The starting design is a nanobody that finds no confident placement on its target, the UPF0434 protein DesfrDRAFT_3644 from Desulfovibrionales. All structures and binding effects here are computed, and none is measured.

Target: MTINPDLLTILACPKCKGELTVLGEGEGLACKPCGVVYPVRDDIPIMLVEEAVPQAEWDAGKRSVKD

Starting nanobody: QVQLQESGGGLVAAGGSLRLSCAASGNTSSIDIEGWYRQAPGKERELVASIINYRMRIYADSVKGRFTISRDNAKNTVYLAMASLKPEDTAVYYCAAVVLPKGLTIGPGVDHSLYWGQGTQVTVSS

The two are predicted to dock like this:
Amino acid sequence: MTINPDLLTILACPKCKGELTVLGEGEGLACKPCGVVYPVRDDIPIMLVEEAVPQAEWDAGKRSVKD
Amino acid sequence: QVQLQESGGGLVAAGGSLRLSCAASGNTSSIDIEGWYRQAPGKERELVASIINYRMRIYADSVKGRFTISRDNAKNTVYLAMASLKPEDTAVYYCAAVVLPKGLTIGPGVDHSLYWGQGTQVTVSS
Repeated sequence: MTINPDLLTILACPKCKGELTVLGEGEGLACKPCGVVYPVRDDIPIMLVEEAVPQAEWDAGKRSVKD
Repeated sequence: QVQLQESGGGLVAAGGSLRLSCAASGNTSSIDIEGWYRQAPGKERELVASIINYRMRIYADSVKGRFTISRDNAKNTVYLAMASLKPEDTAVYYCAAVVLPKGLTIGPGVDHSLYWGQGTQVTVSS
């Protein structure tokens, strides 16, 4: 069986494995079910649950859990 | 429709460098994701590197620090700069483009169109 190698199957929310939405001009990847945004730093997505920013805080301008 | 043409493959000694090119034509303004994949003999095709929305870059762990994906937007051309090549990098390298008709949502089960180039052989000798 040939595995479909497209990026859509290998890039998923690290917590729920669901869909991610690219925010704005690519500064974050939002997971609606988890209510969080994974930041993108230096054009590299930070796909770690502990680095995820709650959606409400992201909308208020927060870009890192340490902000 | 989108057409993709790879170039730049060849034979290179271990430790060497190559730069692959992928020229896109057709309905190129609809492309949302571009990438390089490779398939070694007896193995499944695997992602090497990708650019999402002209900005985000994803690399396979096996190539991080050695390969760089980039894009020339004026030429609709994606590049894969490969350095510190190893015999394990030997494979046919394919360019791919993804069109997302319902916006930039990624993950399993998302509607999309996937286009492939014909492949270019990279052989790294020890």

Numbering runs sequentially along each chain, without an antibody scheme. Every replacement is made in the binder's working design, the best so far.

## Trial 1: Positions 56 and 112

What happens with M56N in CDR2 and H112Y in CDR3? The pair is predicted to bind worse and is dropped. Neither version docks reliably, so contacts cannot explain why.

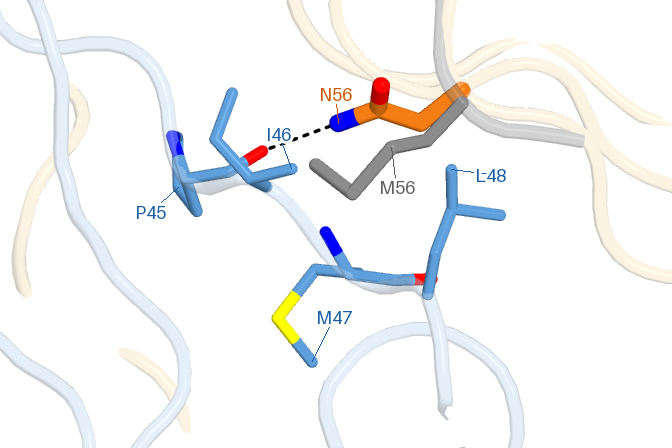
M56N near target P45 and M47, with the old binder laid onto the new pose; close-ups show old side chains gray, new ones orange and target residues blue. Only one of the repeated predictions is pictured each time, with dashes for its possible hydrogen bonds; the text goes by what most predictions agree on, which may be fewer bonds.

## Trial 2: Position 107

How does G107R in CDR3 fare? It is computed to be unfavorable, and glycine stays. Arginine adds bulk and charge, but the pose remains too uncertain to blame either.

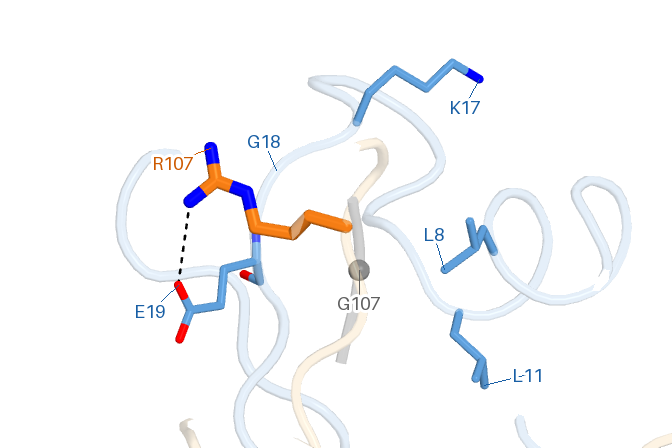
G107R near target L8, L11 and E19.

## Trial 3: Across two loops

What about S50D and R57K in CDR2, with L100I and L104Q in CDR3? The set is predicted to be harmless, but brings no gain and is left behind. There is still no settled interface to interpret.

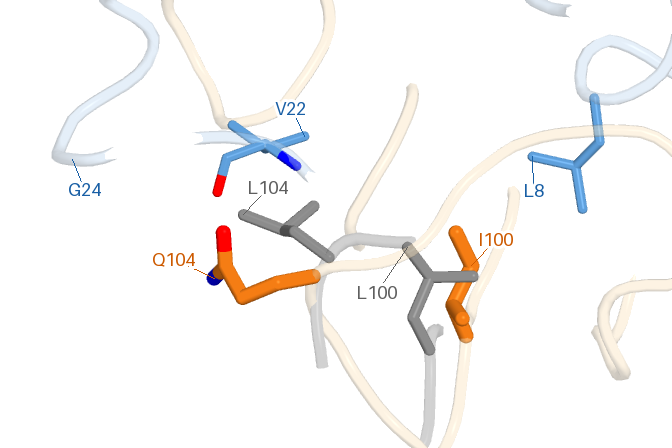
L104Q and L100I near target L8, V22 and G24.

## Trial 4: Position 112

What does H112Y do alone? Predicted binding is about the same. The larger aromatic ring does not settle the pose, and the starting design stands.

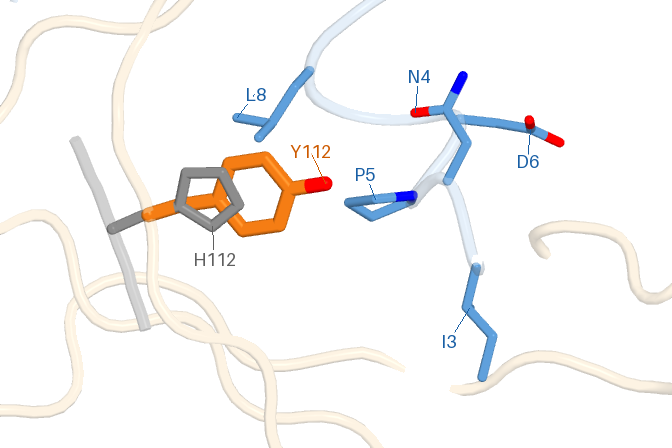
H112Y near target N4, D6 and L8.

## Trial 5: Position 56

And M56N alone? This replacement is predicted to be harmful and is discarded. It may account for the loss in trial 1, though no dependable contacts reveal how.

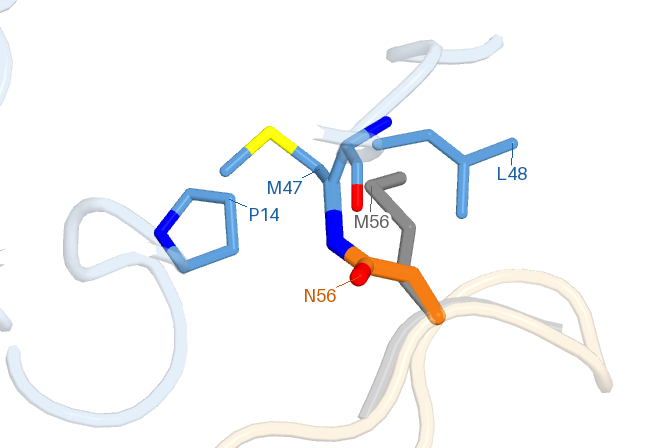
M56N near target P14, M47 and L48, with the old binder laid onto the new pose.

## Trial 6: Positions 50, 55, 98 and 112

What comes of S50V and R55K in CDR2, plus V98I and H112Y in CDR3? Together they are predicted to bind better and become the working design.

A defined pose emerges. The binder's K55 forms a salt bridge with target D43, and its Y112 rests against target L8. Binder V50 and I98 only graze target L11 and L8, respectively. Added nonpolar surface plausibly suits these leucines, but no single replacement earns the credit, and H112Y alone made little difference.

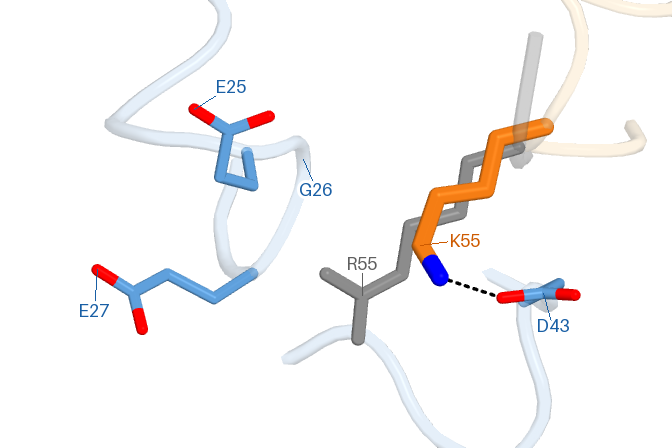
R55K near target E25, G26 and D43.

## Trial 7: Two isoleucines

How do I58L in CDR2 and I106T in CDR3 affect things? The variant is predicted to bind worse, so both isoleucines stay.

Binder I58 lay against target L11 and P45, while binder I106 met target L11 and L20 and made a backbone hydrogen bond with L20. The pose now becomes uncertain. Smaller, polar threonine may suit those leucines poorly, although the altered branching at 58 could also matter.

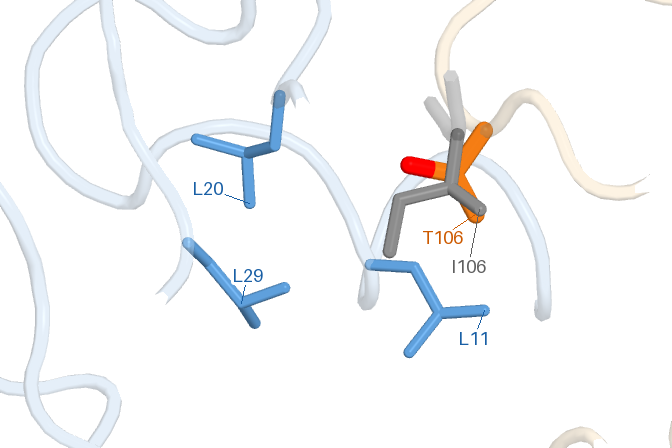
I106T near target L11, L20 and L29.

## Trial 8: Positions 106 and 112

What if I106L accompanies Y112N in CDR3? The computed effect is neutral, and the working design is unchanged.

Binder L106 keeps target L11 and the backbone bond to L20, while its packing shifts from L20 to V22. Binder N112 just brushes target L8, where tyrosine packed. Target L7 gains the binder's I98 but loses its W116, and binder L47 leaves target L11. Position 106 thus seems to accept another large aliphatic residue, though gains and losses may cancel.

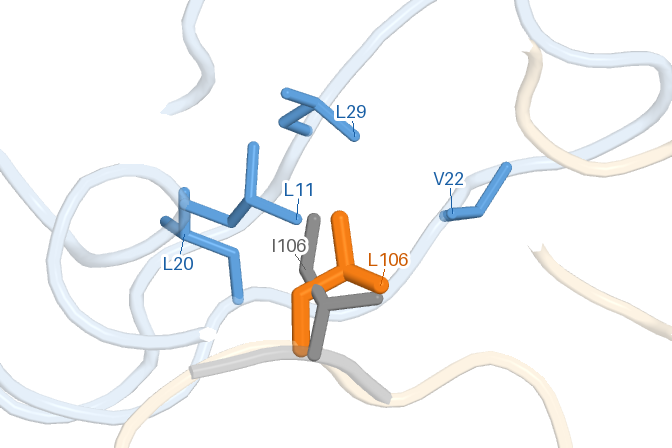
I106L near target L11, L20 and V22.

## Trial 9: Position 114

What does L114D in CDR3 bring? It is computed to be favorable and is kept.

The old leucine scarcely reached target L7, whereas aspartate sits against it. Binder P108, V110 and Y112 gain packing on target T9, L8 and L7, respectively, while binder R57 loses its salt bridge to target D43. Aspartate is no natural partner for leucine, so the benefit may come from CDR3 seating differently.

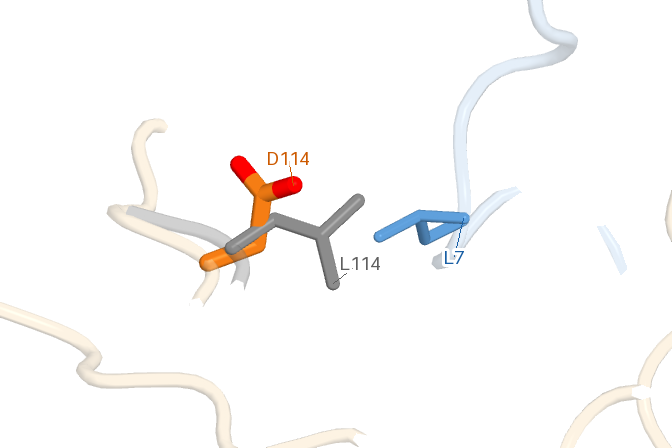
L114D beside target L7.

## Trial 10: Positions 56 and 105

How does M56N behave alongside T105K in CDR3? The combination is predicted to be helpful, and both replacements carry forward.

Binder N56 gives up methionine's packing on target V22 and L29, retains G26, V40 and P45, and hydrogen-bonds to the G26 backbone. At binder position 105, a salt bridge to target E19 replaces threonine's packing there and its hydrogen bond to target T21. Binder I52, K55 and P108 also pick up target V22, G26 and K17, respectively. M56N was unfavorable in the starting design, so either its surroundings now suit it or the lysine outweighs its cost.

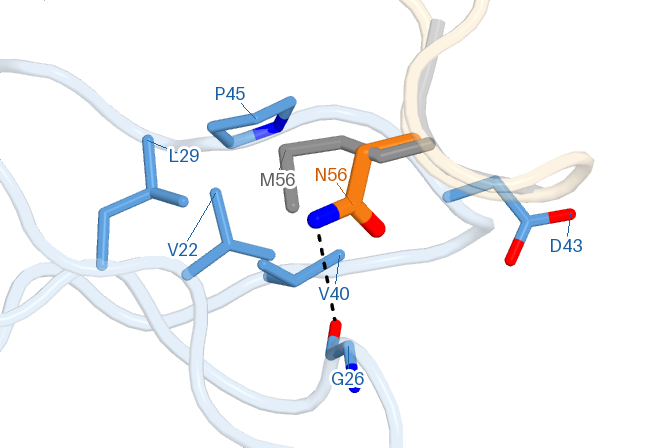
M56N near target G26, V40 and P45.

## Trial 11: Position 107

What is the effect of G107Q in CDR3? The design is predicted to bind far worse, and glycine is retained.

Binder G107 made a backbone hydrogen bond with target L8; with glutamine, no reliable pose survives. Since arginine also fared poorly, this spot probably needs glycine's small size or backbone freedom.

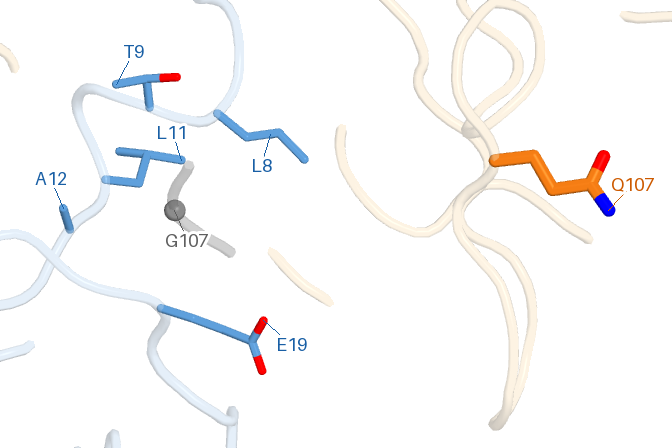
G107Q near target L8, T9 and L11, with the variant laid onto the earlier design's pose.

## Trial 12: Positions 55 and 56

Suppose K55R and N56M restore these starting residues in CDR2: what follows? The pair is computed to be unfavorable and is not adopted.

Binder R55 still bridges to target D43 and adds a hydrogen bond to the target's E25 backbone. Binder M56 regains target L29 but lacks asparagine's bond to G26. The binder also loses I52 packing on target V22, P108 packing on target G18 and the G107 backbone bond to target L8. The cost may therefore spread into CDR3, with neither replacement singled out.

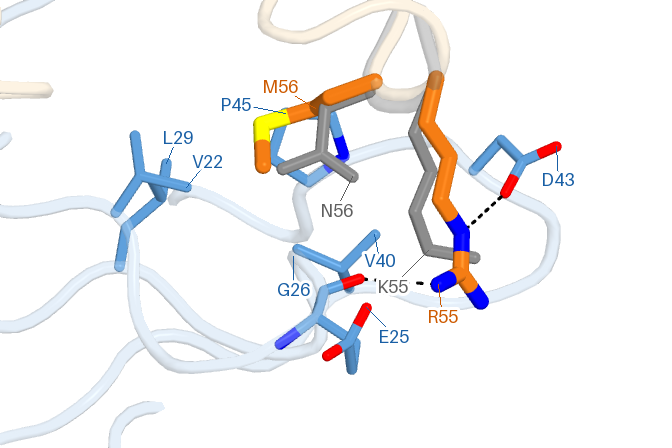
N56M and K55R near target E25, G26, L29 and D43.

## Trial 13: Positions 53, 55, 59 and 105

Where do N53Y, K55R and Y59F in CDR2 lead, together with K105V in CDR3? Predicted binding is much worse, and the set is rejected.

Previously, binder N53 skimmed target G24, binder Y59 leaned on target I44, and the two lysines paired with target D43 and E19. Now the placement is unresolved. Valine cannot form the E19 salt bridge, one possible cause among several.

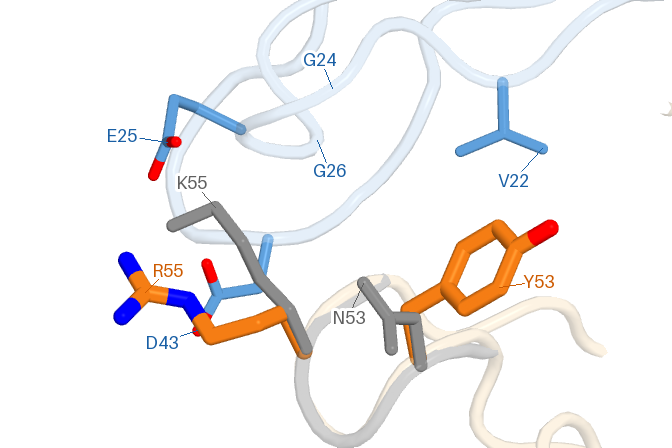
K55R and N53Y near target G24, E25 and D43, with the variant laid onto the earlier design's pose.

## Trial 14: Positions 107 and 112

What do G107A and Y112M do in CDR3? They are predicted to be very harmful, so the working design holds.

Binder G107 bonded to the target's L8 backbone and binder Y112 covered target L7 and L8, but the variant has no clear pose. Given the other results at 107, even a methyl group may be too much, though losing the aromatic ring could contribute.

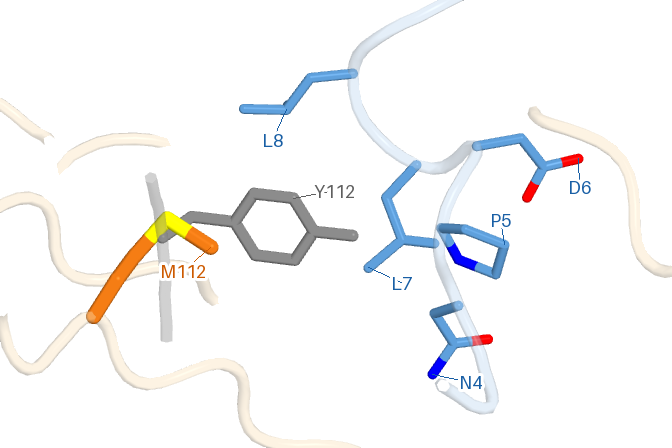
Y112M near target L7 and L8, with the variant laid onto the earlier design's pose.

## Trial 15: Positions 59 and 100

How about Y59I in CDR2 with L100T in CDR3? This variant is predicted to bind much worse and is set aside.

Binder Y59 packed against target I44, and binder L100 lightly touched target L8. The docking is no longer dependable. Both replacements shrink a side chain, perhaps weakening packing or loop support, but such modest contacts do not explain so large a loss.

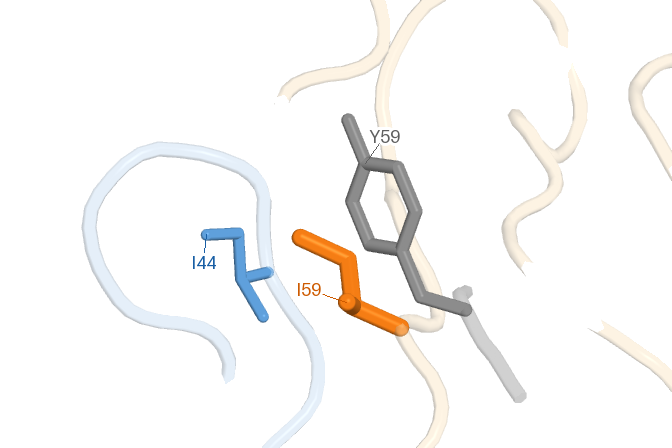
Y59I beside target I44.

## Trial 16: Positions 28 and 54

What results from T28I in CDR1 and Y54K in CDR2? The pair is predicted to bind better and joins the working design.

Neither position holds a steady target contact before or after, and binder N56 loses its packing on target V40. The contacts leave this gain unexplained.

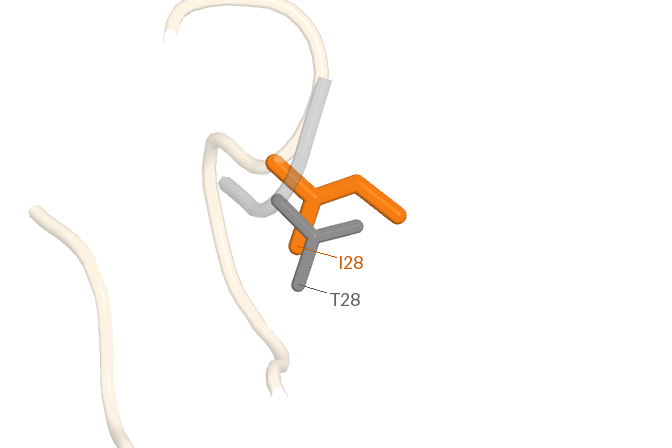
T28I, with no target residue close enough to be drawn.

## What the target wants

The best design overall carries T28I, S50V, Y54K, R55K, M56N, V98I, T105K, H112Y and L114D. It is predicted to bind far better than the start, with moderate confidence in its interface.

Final nanobody: QVQLQESGGGLVAAGGSLRLSCAASGNISSIDIEGWYRQAPGKERELVAVIINKKNRIYADSVKGRFTISRDNAKNTVYLAMASLKPEDTAVYYCAAIVLPKGLKIGPGVDYSDYWGQGTQVTVSS

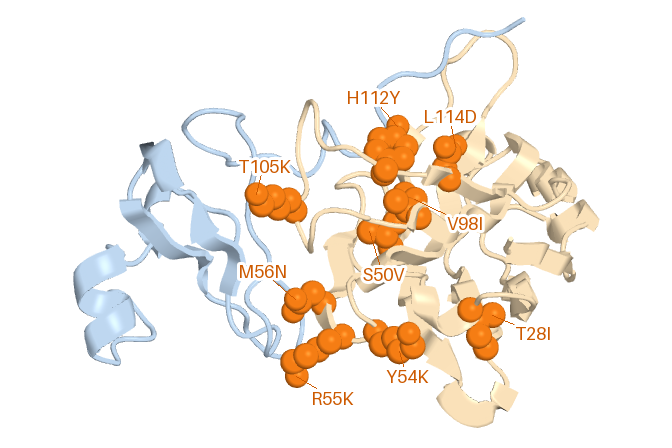
The final complex, with the target pale blue, the binder pale orange and side chains that differ from the start as orange spheres.

The predictions favor nonpolar cover for the target's L7, L8, L11, L20 and V22. Large aliphatic side chains at binder positions 58 and 106 supply much of it, alongside I98, Y112 and the framework's Y37, L47 and W116. Binder residues 104, 106 and 107 add backbone hydrogen bonds to target V22, L20 and L8, respectively.

Around this patch, the modelled binder benefits from the sets that place lysines at 55 and 105, facing target D43 and E19, and asparagine at 56, facing the target's G26 backbone. Aspartate is favored over leucine at binder position 114.

Above all, the predictions favor keeping glycine at binder position 107. Less firmly, since these replacements came in groups, they argue against a small polar residue at 106, removing the charge at 105 or giving up tyrosine at 59.